The binder covers a patch of loops, strand residues and the end of a helix on ribosomal RNA large subunit methyltransferase E from Candidatus Kentron sp. TC. It is a 79-residue minibinder that lays its first helix across this surface, while its second helix reaches one edge. All structures and outcomes here come from prediction, and none was measured.

Target sequence: MRASNSNPYRTTSRRNDPFVKKAKEAGYRSRAAYKLLEIDQRDHLFRLGDTVVDLGAAPGGWSQVAKEKIGKKGLVIAIDMLPIKPIHGVVSLKGDMRDRRMQNQILELLAGDAARVVISDMAPNISGSSVLDQPKILHVAESAFEAGIRFLAPGGDFLVKVFQGEGFDAFVSTVRCSFTKTHIRKPKASRPSSREVYILGLGLSSNA

Starting binder: HLTPEERREERRDFLEDRREDVSNQLAGVEILIIHFERLLKRAKAAGTKKALRDKIRTAKAKQKVVEGQLRRVEALLAQ

Structure prediction before any mutation:
């Protein structure tokens, strides 16, 4: 049985996922929140007073987590092509983060400051064919990286979803060239059979 | 079709959801103003100060608009 009759797109057994239920009970918009919570608990990604940019933020689960961790005086700027139902204390933009005009709007909100953390949990629509899906997934991650380094302060941190497969190692190498440390994280909230991983770049180098 | 009581319930639910959305937007604008004010305190260049003052003026104007939206929703809920 669906958790909400107003959601015509929920047709699968995903309703039985314990993280989906846990997210609903905790007020998170998606189970993805628990992936970010785990990474933050391990790597201490968020600090009080931080400025965070969330790329591809809808429906907003990661922005909810970020705002909680950075506190009342922290700034979250969330952007997605999809509308984001407003989140308390989060500044939302609707647009394509690859669009230069949209990136300039984010820079205007930063107002000469920079983000200490950029996060992205974006994925393209998945066809189910690895041949068709992997290039799209990798392109989205690369776009998030390229946009993210525009917003990041020197020494800032970057987190991006990606899938293992063709082109993955080259992308990891690209991140390693730009950051002091790079980790590959597999949250417990991710399905063990999924090739989904998260690349964490710590400390943006001044020559990135 | 909906009874009169069911229509009142739907109207109330809609207005409560809108009140929450507008309140959340207002909190976002307030954080943005604080962010710009903090940067203004640290700014040294006159051009940077002017740009930040302009951003604060624009954000405060948006704050007033969103506050008005909140007052309207709250007035409708009080009926």
């Amino acid at each position: 049985m669906r958790a909400s009759n107003s959601n015509p797109y929920r047709t699968t057994s995903r309703r039985n996922d314990p993280f989906v239920k846990k997210a609903k009970e905790a007020g998170y918009r998606s189970r993805a929140a628990y992936k970010l919570l785990e990474i933050d608990q391990r790597d201490h990604l968020f600090r009080l007073g931080d400025t965070v940019v969330d790329l591809g933020a809808a429906p907003g689960g990661w922005s909810q987590v970020a705002k909680e961790k950075i506190g009342k005086k922290g700034l979250v700027i969330a952007i997605d092509m999809l509308p984001i139902k407003p989140i308390h204390g989060v500044v939302s933009l609707k647009g394509d983060m690859r669009d230069r005009r949209m990136q300039n709007q984010i820079l205007e909100l930063l107002a000469g400051d920079a983000a200490r953390v950029v996060i992205s949990d974006m994925a393209p629509n998945i066809s189910g064919s690895s041949v068709l899906d992997q290039p799209k997934i990798l392109h989205v991650a690369e776009s998030a990286f390229e946009a993210g380094i525009r917003f990041l302060a020197p020494g800032g941190d970057f987190l991006v979803k990606v899938f293992q497969g063709e082109g993955f190692d080259a992308f990891v190498s690209t991140v390693r060239c730009s950051f002091t440390k790079t980790h590959i994280r597999k949250p417990k909230a991710s399905r063990p059979s999924s090739r989904e991983v998260y690349i964490l770049g710590l400390g943006l180098s001044s020559n990135a | 079709h909906l009874t009169p009581e069911e229509r009142r319930e739907e109207r109330r639910d809609f207005l409560e959801d809108r009140r929450e959305d507008v309140s959340n937007q207002l909190a976002g604008v307030e954080i943005l103003i604080i962010h710009f004010e903090r940067l203004l305190k640290r700014a040294k260049a006159a051009g940077t100060k002017k740009a930040l003052r302009d951003k604060i003026r624009t954000a405060k104007a948006k704050q007033k608009v969103v506050e008005g939206q909140l007052r309207r929703v709250e007035a409708l809920l009080a009926q």

Each mutation is made in the binder, on the best design so far, and is judged against that design.

## Mutant 1

Q: Gln25, in the first helix, rests against target Pro86. What does p.Gln25Leu do?

A: It is predicted to diminish binding and is dropped. No reliable pose emerges, so contacts cannot explain the loss, though the position may prefer a polar side chain.

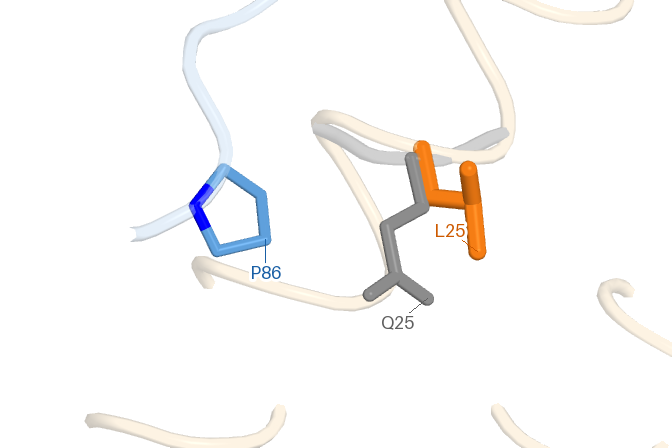
p.Gln25Leu overlaid on the earlier pose beside target Pro86, with the old side chain gray, the new one orange and target residues blue. Each close-up shows one of several predicted models, with close polar atoms joined by dashes; the text goes by what most predictions agree on, which may be fewer bonds.

## Mutant 2

Q: Binder Asp21 packs against target Lys85 and Pro86 and forms a salt bridge with the lysine. How does p.Asp21Glu fare?

A: The mutant is a poorer predicted binder, with an uncertain placement. Since the charge is unchanged, aspartate's shorter reach probably matters.

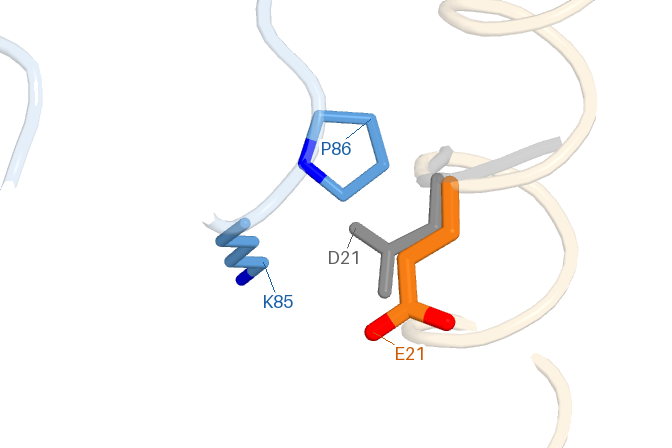
p.Asp21Glu beside target Lys85 and Pro86.

## Mutant 3

Q: Further along the first helix, Phe36 lies against target Leu109 and Ala111. What follows from p.Phe36Ile?

A: Predicted binding diminishes, and the complex cannot be modelled with confidence. Branched isoleucine is also hydrophobic, but may not reproduce the fit of a flat ring.

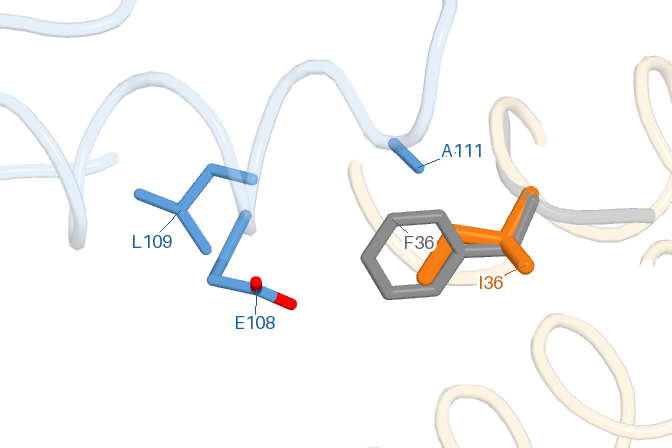
p.Phe36Ile overlaid on the earlier pose, near target Glu108, Leu109 and Ala111.

## Mutant 4

Q: Leu52, in the second helix, only grazes target Ala111. Does p.Leu52Ile matter?

A: Yes, it gives a poorer predicted binder with no dependable pose. So faint a contact does not explain the result.

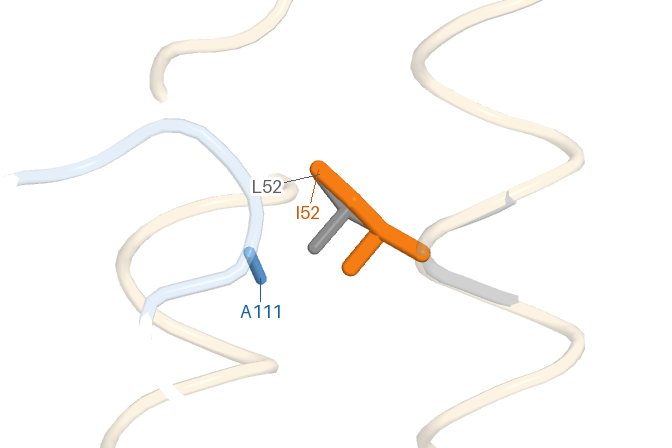
p.Leu52Ile near target Ala111.

## Mutant 5

Q: Gly28, in the first helix, scarcely reaches target Gly89, Val90 and Val91. What is the effect of p.Gly28Ala?

A: It is predicted to boost binding greatly and is carried forward. Alanine packs against those same residues, and binder His35 gains a hydrogen bond to the target's Leu109 backbone. The added methyl probably fills a gap and may also steady the helix.

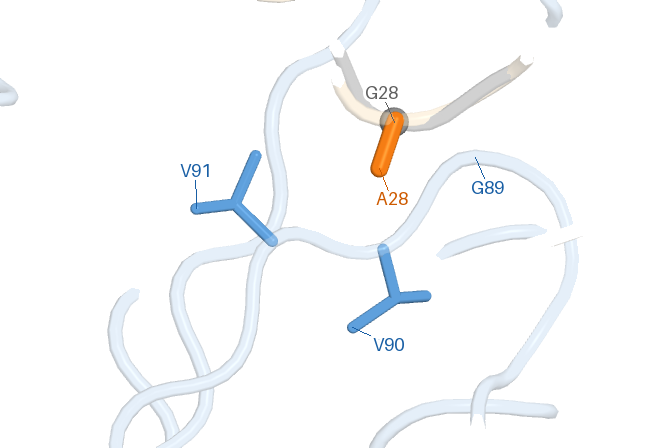
p.Gly28Ala with target Gly89, Val90 and Val91.

## Mutant 6

Q: One turn along, binder Ile31 contacts target Leu75 and Gly89. How does p.Ile31Thr compare?

A: This is a better predicted binder, so Thr31 joins Ala28. Threonine keeps only the Leu75 contact, and the new His35 hydrogen bond disappears. These losses do not explain the gain, though a smaller, more polar residue may suit the spot.

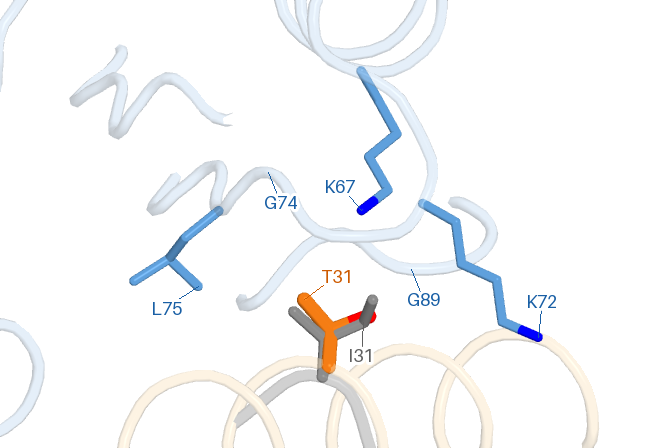
p.Ile31Thr among target Lys67, Lys72, Gly74, Leu75 and Gly89.

## Mutant 7

Q: Ala27, in the first helix, sits against target His88. What happens with p.Ala27Glu?

A: Predicted binding diminishes sharply. Glutamate still touches His88, but its bulk or charge may be hard to accommodate so near the target loop.

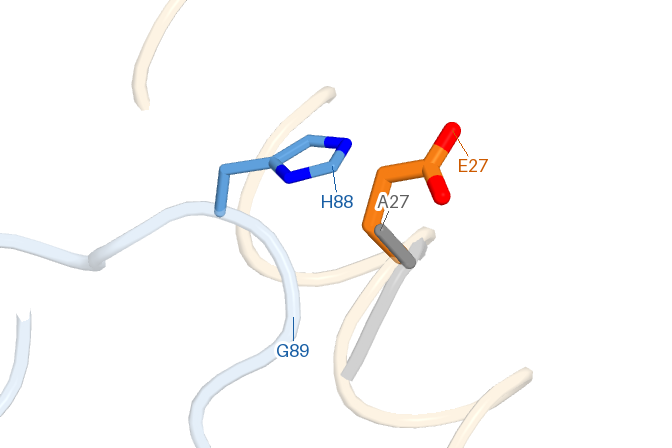
p.Ala27Glu beside target His88 and Gly89.

## Mutant 8

Q: Binder Phe36 meets target Leu109 and Ala111. What comes of adding a hydroxyl with p.Phe36Tyr?

A: The result is a poorer predicted binder. Tyrosine keeps the Ala111 contact and trades packing against Leu109 for a hydrogen bond to its backbone, while binder His35 loses its bond to the target's Leu110 backbone. The site seems to fit an unsubstituted ring best.

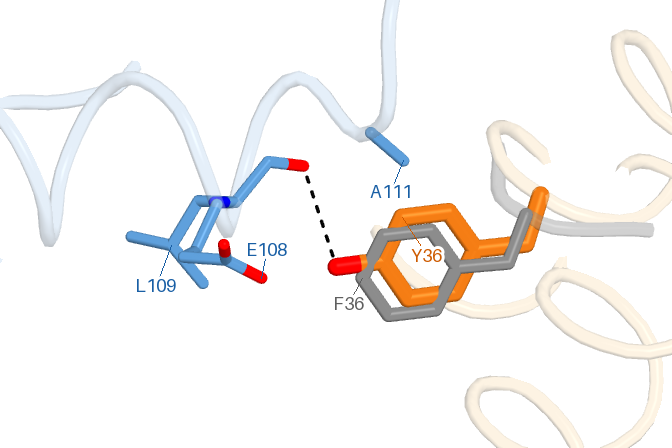
p.Phe36Tyr with target Glu108, Leu109 and Ala111.

## Mutant 9

Q: Binder His35 touches target Leu75 and Asp113 and hydrogen bonds to the Leu110 backbone. What does p.His35Tyr do?

A: It is predicted to diminish binding greatly, leaving no trustworthy pose. The longer tyrosine probably cannot match histidine's combination of packing and hydrogen bonding.

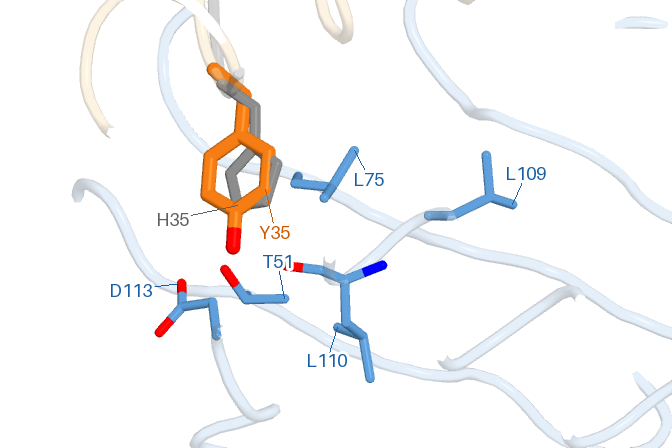
p.His35Tyr overlaid on the earlier pose, among target Thr51, Leu75, Leu109, Leu110 and Asp113.

## Mutant 10

Q: Binder Ala27 leans on target His88. How does p.Ala27Thr fare?

A: It makes a far poorer predicted binder. Threonine retains His88 and hydrogen bonds to the target's Gly89 backbone, but binder Ala28 loses Gly89 and binder His35 loses its Leu110 bond. The extra bulk may shift the helix.

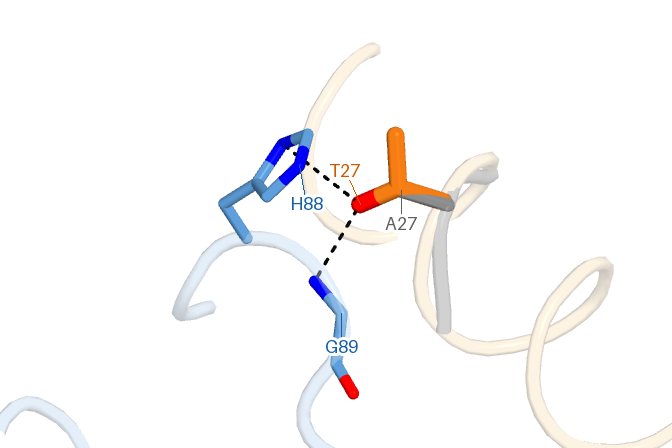
p.Ala27Thr beside target His88 and Gly89.

## Mutant 11

Q: Binder Gln25 still packs against target Pro86. What follows from p.Gln25Glu?

A: The mutation is predicted to boost binding and is kept alongside Ala28 and Thr31. Glutamate only brushes Pro86, so packing does not explain the gain. Its charge may complement this lysine-bearing region of the target.

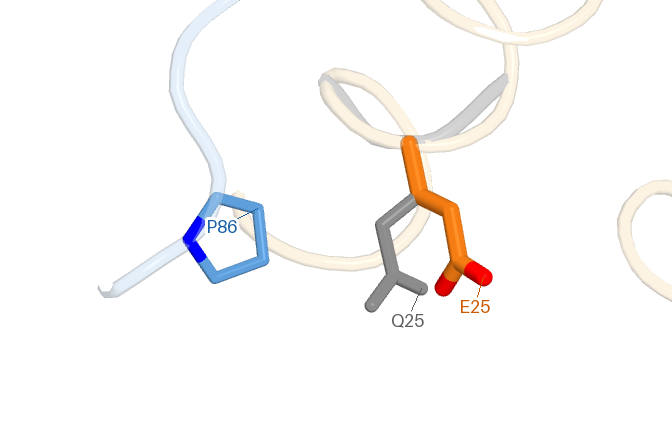
p.Gln25Glu near target Pro86.

## Mutant 12

Q: With Glu25 in place, binder Ala27 still contacts target His88. What does p.Ala27Glu do now?

A: Predicted binding again diminishes. The His88 contact survives, but binder Ala28 parts from target Gly89, consistent with crowding at position 27.

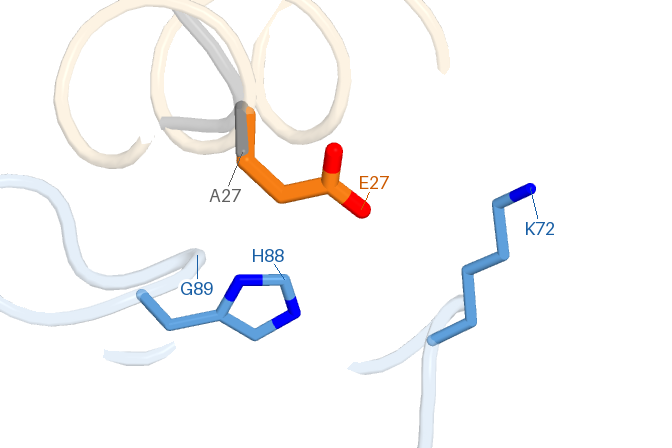
p.Ala27Glu with target Lys72, His88 and Gly89.

## Mutant 13

Q: Leu39, late in the first helix, covers target Ala111 and Asp113. How does p.Leu39Tyr compare?

A: It yields a poorer predicted binder. Tyrosine keeps those contacts and adds packing and a backbone hydrogen bond at target Gly112, but binder Lys55 loses its bond to the target's Glu108 backbone. Fitting the ring may cost more than it returns.

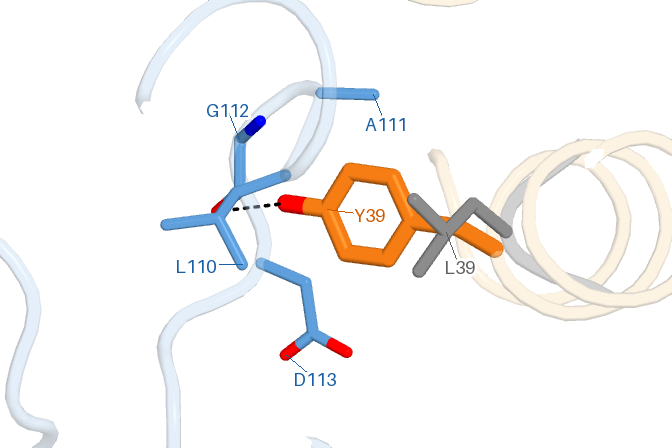
p.Leu39Tyr beside target Leu110, Ala111, Gly112 and Asp113.

## Mutant 14

Q: Asp17, in the first helix, forms a salt bridge with target Lys85. What is the effect of p.Asp17Ile?

A: Predicted binding is essentially unchanged, and Asp17 stays. Isoleucine hardly reaches Lys85, which suggests the bridge is dispensable, perhaps because binder Asp21 pairs with the same lysine.

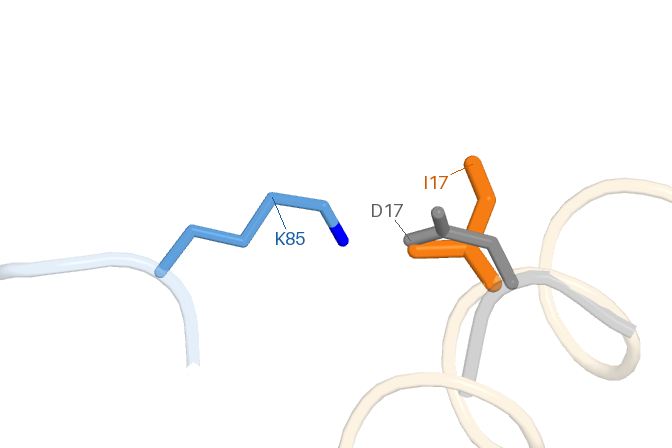
p.Asp17Ile near target Lys85.

## Mutant 15

Q: Binder Glu25 makes only glancing contact with target Pro86. What happens with p.Glu25Tyr?

A: The mutant is a far poorer predicted binder. Tyrosine touches Pro86 just as lightly, so contacts offer no explanation. Together with the leucine result, this suggests a preference for polar, ideally acidic, side chains.

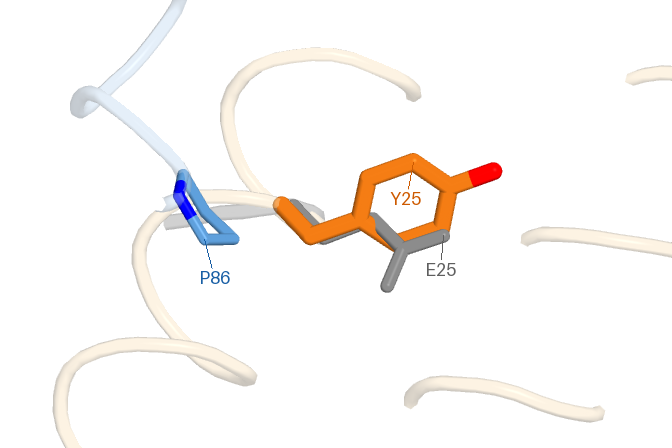
p.Glu25Tyr near target Pro86.

## Mutant 16

Q: From the second helix, Lys55 forms a salt bridge with target Glu108, hydrogen bonds to its backbone and touches Ala111. What does p.Lys55Gln do?

A: It is predicted to diminish binding greatly. Glutamine keeps the backbone bond but loses the salt bridge and the packing, so lysine's charge and reach probably both count.

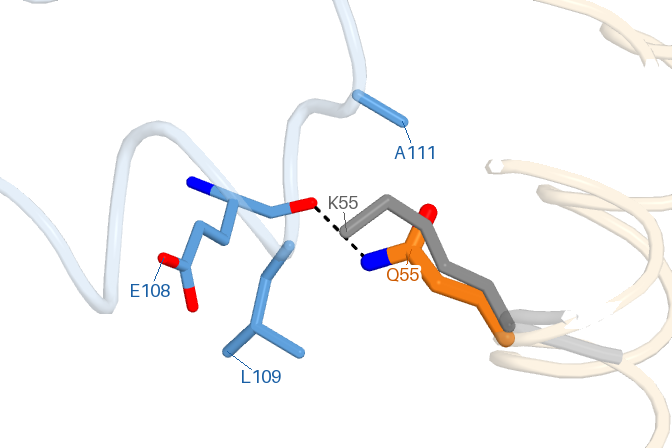
p.Lys55Gln with target Glu108, Leu109 and Ala111.

## What the target wants

The best design overall carries p.Gln25Glu + p.Gly28Ala + p.Ile31Thr. It is a far better predicted binder than the start, with a confidently modelled interface.

Final binder: HLTPEERREERRDFLEDRREDVSNELAAVETLIIHFERLLKRAKAAGTKKALRDKIRTAKAKQKVVEGQLRRVEALLAQ

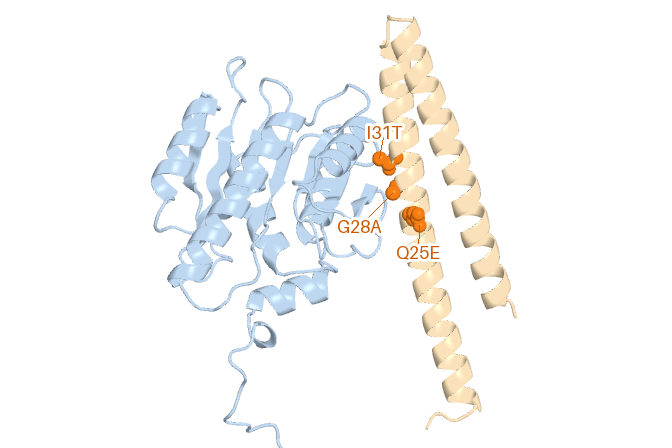
The final complex, with the target pale blue, the binder pale orange and the side chains that differ from the start as orange spheres.

Along the target's stretch from Lys85 to Val91, the predictions favor a close-fitting binder helix with alanine at 27 and 28, the short acid Asp21 paired with Lys85, and glutamate at 25. Binder Asn24 hydrogen bonds to the target's Pro86 backbone, but its importance is untested. Binder Asp17 appears replaceable.

Around target Leu75 and the stretch from Glu108 to Asp113, they favor threonine over isoleucine at binder position 31, histidine at 35 for packing and a backbone bond, hydrophobic Phe36 and Leu39, and positively charged Lys55.

The predictions argue against enlarging position 27, lengthening the acid at 21, placing leucine at 25 or isoleucine at 36 or 52, neutralizing Lys55, and introducing tyrosine at 25, 35, 36 or 39. They also disfavor the mutants that gain a new hydrogen bond while losing an existing one.